# Nanobody design against a Lachnospiraceae zinc-ribbon protein

The nanobody covers a surface made mostly of loops on a zinc-ribbon domain-containing protein from Lachnospiraceae. The site also includes a short strand, and it mixes acidic side chains with tyrosines, isoleucines and prolines.

Target sequence: MAEINDALGAKEYLTEMRKKFDKTMAPEMKAAMKEAINALDLQISQSPDITGDGYAPGTDQIVYDTWHCPNCGCSYEYPDDTHDFCPACGQAIRWPQEDS

Starting nanobody: EVQLVESGGGLVQPGGSLRLSCTASGMIDGYNIMGWYRQAPGNQRELAATISSRGTTYYADSVKGRFTISRDKNTVYLQMNSLKPEDTAVYYCHLDILLRSGRLLDYWGQGTQVTVSS

Here is the predicted structure of the unmutated complex.
């Protein structure tokens, strides 16, 4: 069994404990675990949505200029205003790597 | 290396339907957009429809309401209904991987012919 070293591992562990002890766990503990799981969820990265409006002059290629938080939908300039976490809701954002 | 394998083209009567599919080989990480471009003889290649890795779709005005794009992981499908002779073209599968820097890594399929003729 691997040690819990990240938000995903912690979320999985708490989810499993919540399920395992559902019928015997105090309601206050169940509520606390739900809130902890929700907070951990924001730290598990998700890919943004990226959109564009308009075409480069003389082409029919879409110009991508806006990214959107996958959790709350807030919009930001792409690529000039990219973040590791959504400034509005705190959702961790996964950006693909450029090289090996 | 990513490679795109297309299928589903052919000859169909006006008003008919075809379903194109395209599968990307290999592991694709991060935000990406798959879709279809088309090119009729003598014309520039034009965008028909796209779908992002998050499920956001876009359709060119010329195909709205007739074409439906859908996606299952690395496979994209284009359902083409109410086909017109004007839809006759080579349809190319396309994949964009959008990097944080703004750089795009793009890949193209070899194309599949769609012919709409009576």
């Amino acid at each position: 069994m691997a040690e819990i070293n990240d938000a995903l591992g912690a979320k999985e562990y708490l989810t499993e404990m919540r399920k395992k002890f559902d019928k015997t766990m105090a309601p206050e503990m169940k509520a606390a675990m739900k809130e902890a799981i929700n907070a951990l969820d924001l730290q598990i990265s998700q890919s943004p949505d990226i959109t564009g409006d308009g075409y480069a002059p003389g082409t029919d290629q879409i110009v991508y200029d806006t990214w959107h938080c996958p959790n709350c939908g807030c919009s930001y300039e792409y690529p000039d205003d990219t973040h590791d976490f959504c400034p509005a809701c705190g959702q961790a954002i996964r950006w693909p790597q450029e090289d090996s | 290396e990513v490679q795109l394998v297309e299928s589903g083209g052919g000859l169909v009567q006006p008003g008919g339907s075809l379903r194109l599919s395209c599968t990307a080989s290999g592991m694709i990480d991060g935000y990406n957009i798959m879709g279809w471009y088309r090119q009729a003889p003598g014309n520039q290649r034009e965008l028909a429809a796209t779908i992002s890795s998050r499920g956001t779709t876009y359709y060119a005005d010329s195909v709205k309401g007739r074409f439906t794009i859908s996606r299952d992981k690395n496979t994209v499908y284009l359902q083409m209904n109410s086909l017109k002779p004007e839809d006759t073209a080579v349809y190319y599968c396309h994949l964009d991987i959008l990097l944080r820097s703004g750089r795009l890594l793009d890949y193209w399929g070899q194309g599949t012919q769609v012919t709409v003729s009576s």

Residues are numbered sequentially along each chain, not by an antibody scheme. All structures and outcomes are computed rather than measured, with each mutation judged by how its predicted interface is rated.

In the starting model, binder Tyr31 in CDR1 and Arg54 and Thr56 in CDR2 gather around target Asp49. In CDR3, binder Leu98 lies against target Ile50, Tyr64 and Tyr78, while binder Arg100 reaches target Asp84. Each candidate is built on the current lead, initially this design, and compared with it.

## CDR1 and the body of CDR3

Y31D+L98K+G102S underperforms the starting design by a wide margin in silico. The candidate cannot be placed reliably on the target, so only the old contacts offer clues. Binder Tyr31 covers target Pro48, Asp49 and Ile50, and binder Leu98 occupies a hydrophobic patch, so charges plausibly suit neither site. Binder Gly102 only grazes the target, and its share is unknown.

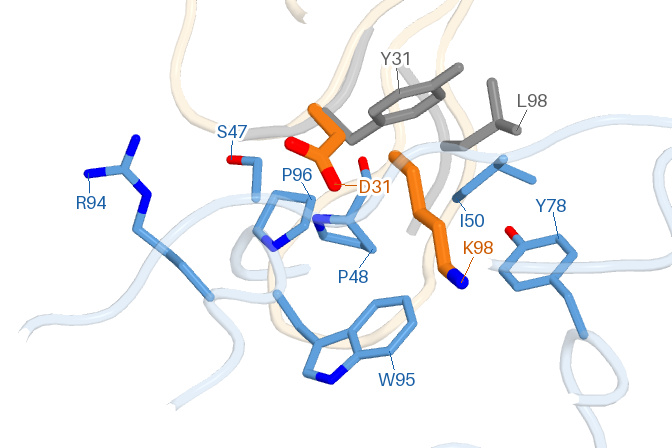
Y31D and L98K laid onto the earlier pose near target Pro48, Ile50 and Tyr78, with old side chains gray, new ones orange and target residues blue. These views use one predicted model apiece and draw its polar contacts as dashes; a bond that most other predictions lack is treated as absent in the text.

G102A+R103Q also underperforms the starting design, and again no dependable pose emerges. Both original CDR3 residues are marginal contacts, with binder Gly102 near target Tyr78 and Pro79 and binder Arg103 near target Tyr78 and Glu98. Those contacts do not explain the result, although losing glycine's flexibility or a positive charge could matter.

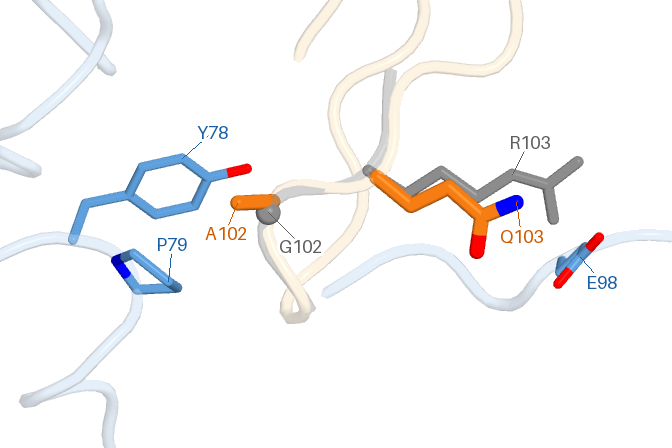
G102A and R103Q beside target Tyr78, Pro79 and Glu98.

Y31F+D96V outperforms the starting design in silico and becomes the current lead. Binder Phe31 still rests on target Asp49 and Ile50 but lacks tyrosine's hydrogen bonds to them. Binder residue 96 only brushes target Tyr64, before and after. Removing a negative charge near an acidic surface may help, but the two mutations are not tested separately.

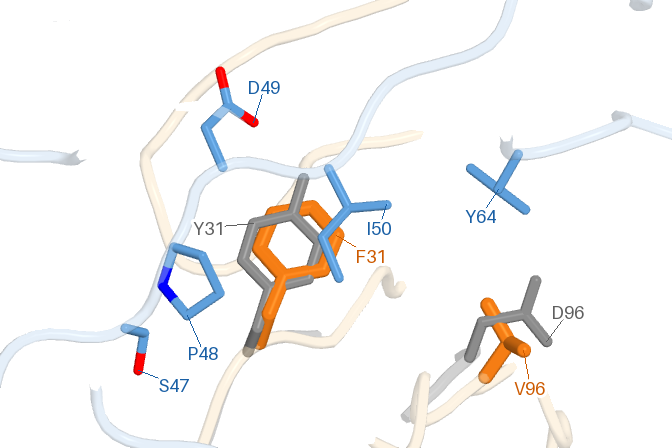
Y31F and D96V with target Asp49, Ile50 and Tyr64.

L98P, made alone, outperforms the current lead and is carried forward. Proline keeps leucine's contacts with target Ile50 and Tyr78 while giving up target Tyr64. Elsewhere, binder Ser52 gains a hydrogen bond to target Asp49, and binder Leu105 meets target Glu98. Proline restricts the backbone, so it may hold CDR3 in a suitable shape while remaining nonpolar.

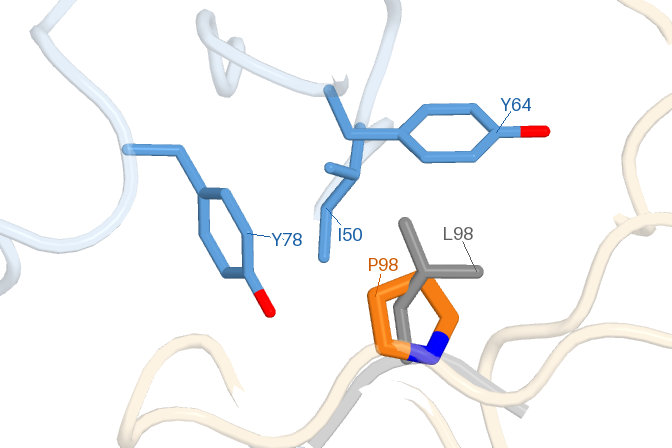
L98P among target Ile50, Tyr64 and Tyr78.

## Polar contacts and the hydrophobic patch

With T56I+R100S, the candidate underperforms in silico. In CDR2, isoleucine cannot make threonine's hydrogen bond to target Asp49. Binder Ser100 retains a backbone hydrogen bond to target Thr82 and contact with target Trp95, but loses arginine's salt bridge to target Asp84 and its packing against target Thr82 and His83. Either loss could account for the decline.

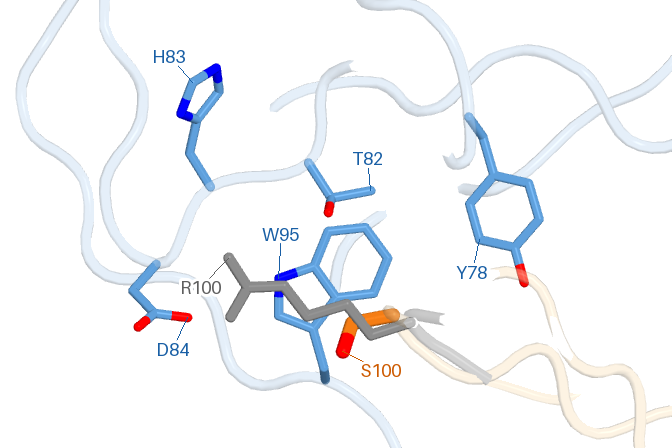
R100S near target Thr82, His83, Asp84 and Trp95.

G30L+I33T+L104F underperforms the current lead. Binder Leu30 adds contact with target Pro96, and binder Phe104 stays against target Tyr64. Binder Thr33 trades isoleucine's packing on that tyrosine for a hydrogen bond, while binder Thr56 loses its bond to target Asp49. The tyrosine may prefer a nonpolar neighbor, though no single mutation can be blamed.

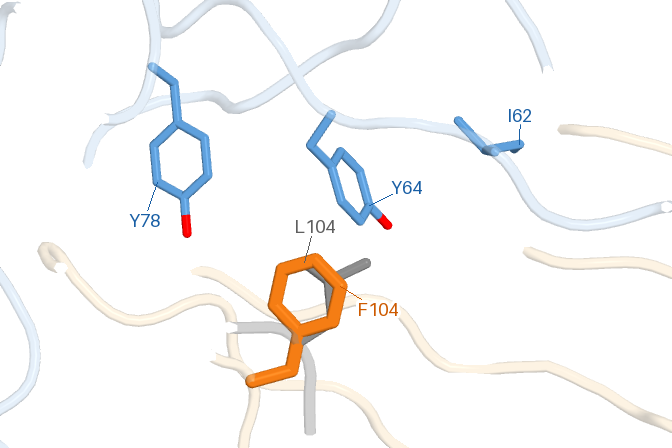
L104F with target Ile62, Tyr64 and Tyr78.

D29K+P98S underperforms heavily in silico. Reversing the charge at binder position 29 in CDR1 removes a salt bridge to target Arg94. The small, polar binder Ser98 hardly reaches target Ile50 and Tyr78, where proline sits closely. Poorer coverage of this patch is a plausible cause, alongside the charge reversal.

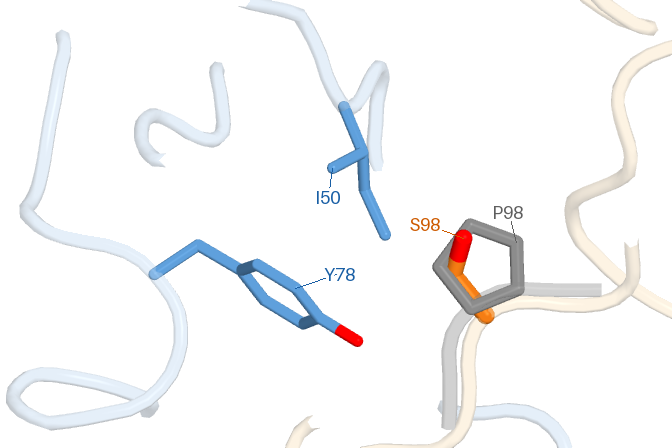
P98S facing target Ile50 and Tyr78.

The candidate carrying S52A+L99V+L104V underperforms the current lead. Alanine removes the hydrogen bond from binder Ser52 to target Asp49, and the one from binder Thr56 also disappears. Binder Val99 keeps its backbone bond to target Tyr78 but no longer reaches target Gln97, while binder Val104 still touches target Tyr64. Several small losses may be adding up.

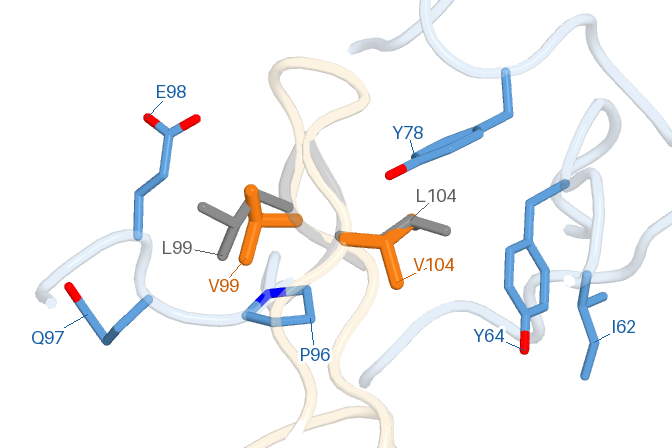
L99V and L104V near target Tyr64, Tyr78, Pro96, Gln97 and Glu98.

## CDR2 and the target's C-terminal stretch

R54N+R103K performs about level with the current lead in silico and is not kept. Binder Asn54 gives up arginine's packing on target Asp49 and Pro70, and hydrogen-bonds to the backbone of target Pro48 instead of Ser47. Binder Lys103 preserves the salt bridge to target Glu98, suggesting that either positive side chain can serve there.

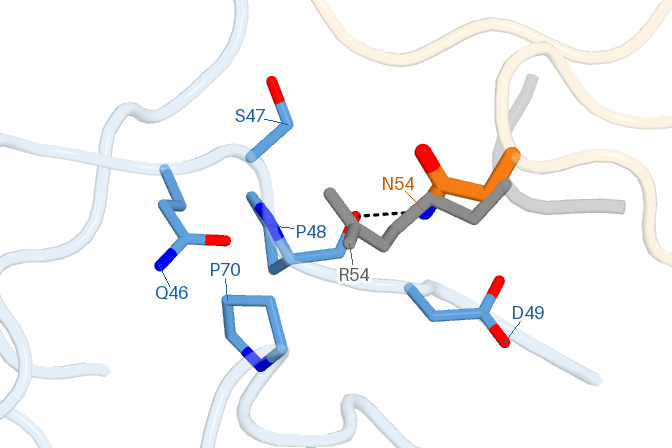
R54N beside target Ser47, Pro48, Asp49 and Pro70.

L99F+L105D makes no appreciable difference, so the current lead stands. Like leucine, binder Phe99 lies along target Pro96, Gln97 and Glu98 and bonds through its backbone to target Tyr78. Binder Asp105 loses contact with target Glu98, but binder Ser101 and Arg103 make new contacts with that glutamate and may compensate.

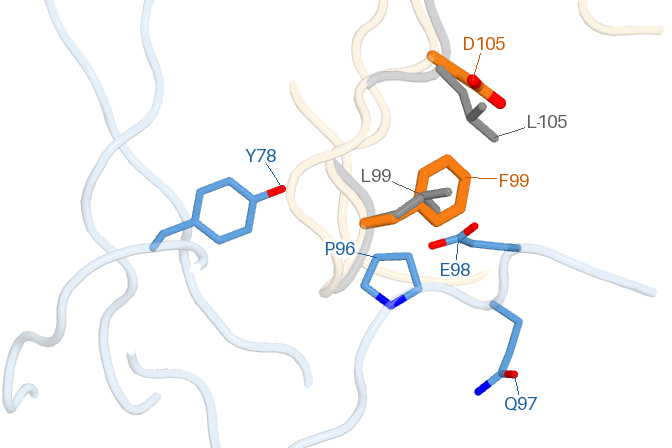
L99F and L105D with target Tyr78, Pro96, Gln97 and Glu98.

S52G+I97M+R100K roughly matches the current lead without replacing it. Binder Gly52 lacks serine's bond to target Asp49, and binder Met97 sits more loosely on target Pro96 than isoleucine does. Binder Lys100 retains the salt bridge to target Asp84 and the packing on target Thr82, His83 and Trp95. A long, positive side chain appears to cover most of arginine's role.

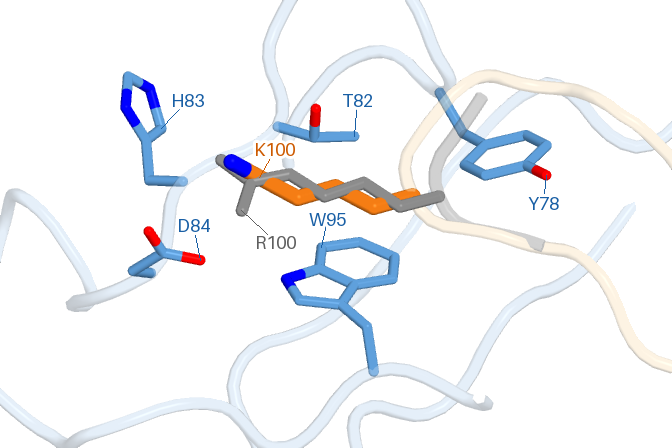
R100K near target Thr82, His83, Asp84 and Trp95.

For S52A+P98K+R100N, the result is a large underperformance in silico. No reliable pose is available to show the new contacts. The mutations remove a hydrogen-bond partner of target Asp49, put charge where proline meets target Ile50 and Tyr78, and take away the positive partner of target Asp84. The latter two are likelier causes, since the previous candidate tolerates losing binder Ser52.

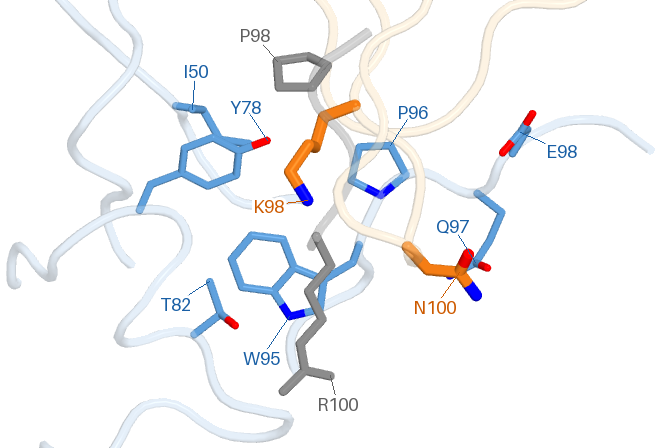
R100N and P98K laid onto the earlier pose near target Ile50, Tyr78, Thr82 and Trp95.

L99Y on its own is on a par with the current lead and is not adopted. Tyrosine reproduces leucine's packing along target Pro96, Gln97 and Glu98. The hydrogen bond to target Tyr78 comes from the binder's backbone, which may help explain why this position accepts different bulky side chains.

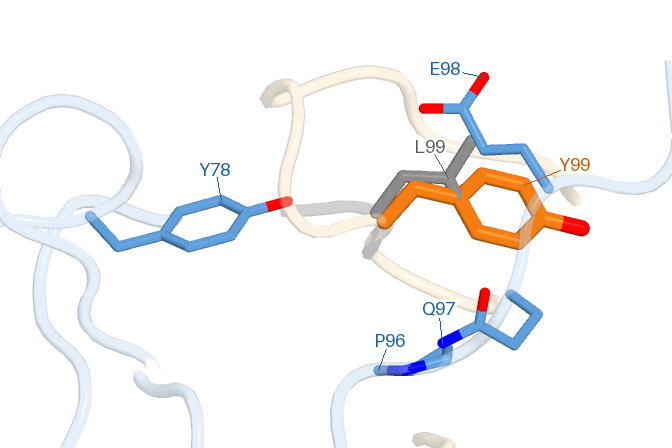
L99Y alongside target Tyr78, Pro96, Gln97 and Glu98.

## The target's strand and the tip of CDR3

F31Y+R54Y+L99Y outperforms the current lead in silico, and all three mutations are carried forward. Restored binder Tyr31 again hydrogen-bonds to target Asp49 and the backbone of target Ile50. Binder Tyr54 keeps arginine's contacts and adds packing on target Ser47, while binder Tyr99 contacts the same residues as leucine. In the framework, binder Tyr37 gains contacts with target Gln61 and Ile62, although binder Asp29 in CDR1 loses its salt bridge. Because L99Y alone is neutral, the gain probably involves position 31, position 54 or both.

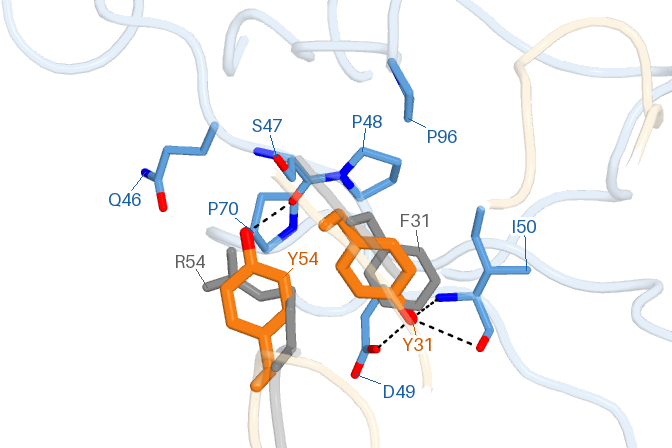
F31Y and R54Y around target Ser47, Pro48, Asp49, Ile50 and Pro70.

I97V+Y99F comes out about even with the current lead, which is retained. The shorter binder Val97 still reaches target Pro96, and binder Phe99 keeps tyrosine's contacts with target Tyr78, Pro96, Gln97 and Glu98. The hydroxyl at position 99 seems to contribute little.

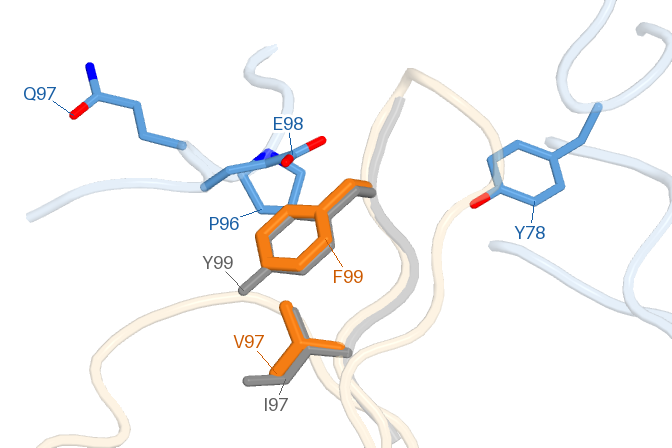
Y99F and I97V near target Tyr78, Pro96, Gln97 and Glu98.

The pair Y31S+R103S underperforms in silico. Binder Ser31 offers only a hydrogen bond to the backbone of target Pro48, where tyrosine spans target Ser47 through Ile50. Binder Ser103 cannot form arginine's salt bridge to target Glu98, and the framework's Arg45 loses its own to target Asp60. Both the missing ring and the missing charge may contribute.

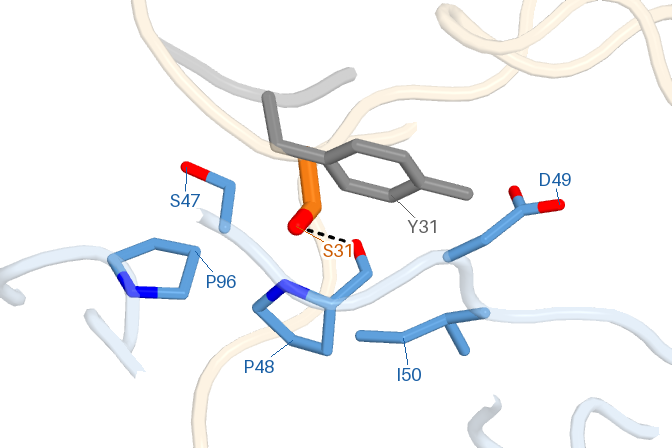
Y31S beside target Ser47, Pro48, Asp49 and Ile50.

Y58T+Y99F leaves performance essentially unchanged and is not kept. In CDR2, binder Thr58 loses tyrosine's packing on target Asp53 and Ile62 and its hydrogen bond to the backbone of target Asp53. Binder Phe99 again preserves the existing contacts. The interactions of binder Tyr58 therefore appear dispensable in this setting.

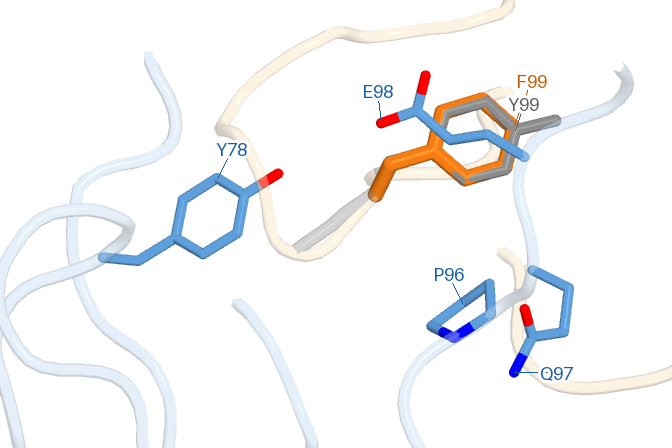
Y99F with target Tyr78, Pro96, Gln97 and Glu98.

Y31F+R100I underperforms the current lead in silico. Binder Phe31 loses the hydrogen bonds to target Asp49 and Ile50. Binder Ile100 still touches target Thr82 and Trp95 but loses target His83 and the salt bridge to target Asp84. Since Y31F also occurs in an earlier improved candidate, R100I is the likelier cause, though it is not isolated here.

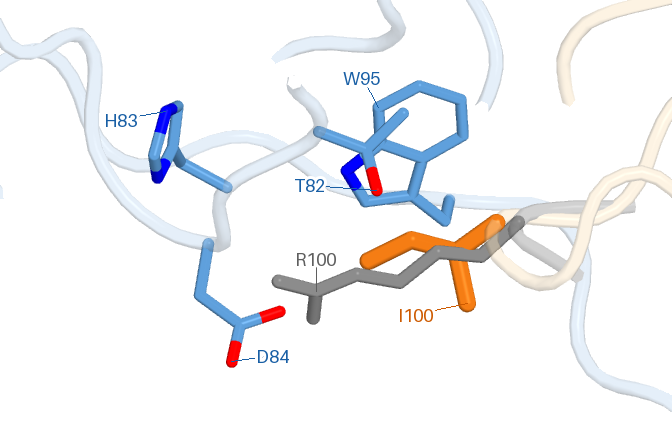
R100I near target Thr82, His83, Asp84 and Trp95.

## The whole interface

The best design overall is the lead produced by F31Y+R54Y+L99Y. Relative to the start it carries R54Y+D96V+L98P+L99Y, with position 31 back to tyrosine. It far outperforms the starting design in silico, and its interface is predicted with moderate confidence.

Final nanobody: EVQLVESGGGLVQPGGSLRLSCTASGMIDGYNIMGWYRQAPGNQRELAATISSYGTTYYADSVKGRFTISRDKNTVYLQMNSLKPEDTAVYYCHLVIPYRSGRLLDYWGQGTQVTVSS

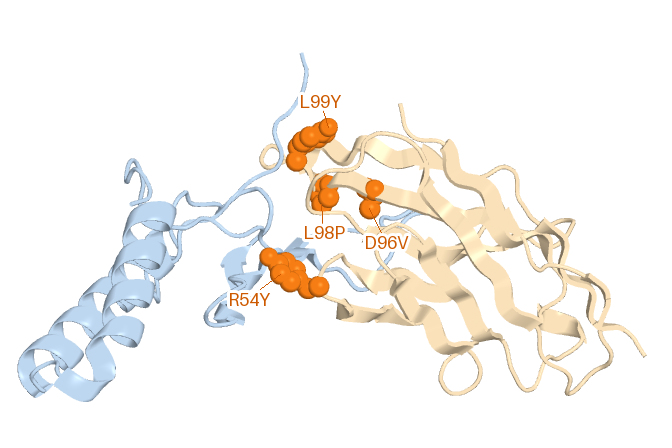
The final complex, with the target pale blue, the binder pale orange and side chains that differ from the start as orange spheres.

The predictions favor an aromatic ring at binder position 31, over target Asp49 and Ile50. The best arrangement pairs tyrosines at binder positions 31 and 54, with binder Thr56 also hydrogen-bonding to target Asp49. Around target Ile50, Tyr64 and Tyr78, they favor nonpolar residues: binder Ile33, Val96, Leu104 and especially Pro98, the only improvement traced to a single mutation.

Further along CDR3, the predictions favor a long, positive side chain at binder position 100 for target Asp84, and another at 103 for target Glu98. Arginine and lysine both appear acceptable. Binder position 99 takes leucine, phenylalanine or tyrosine about equally, and positions 58, 97 and 105 also leave room for change.

The changes to avoid are charged or small polar residues at binder position 98, loss of the ring at 31, and loss of positive charge at 100 or 103. Each of these warnings rests on candidates with several mutations, so it reflects a recurring pattern in the predictions rather than an isolated effect.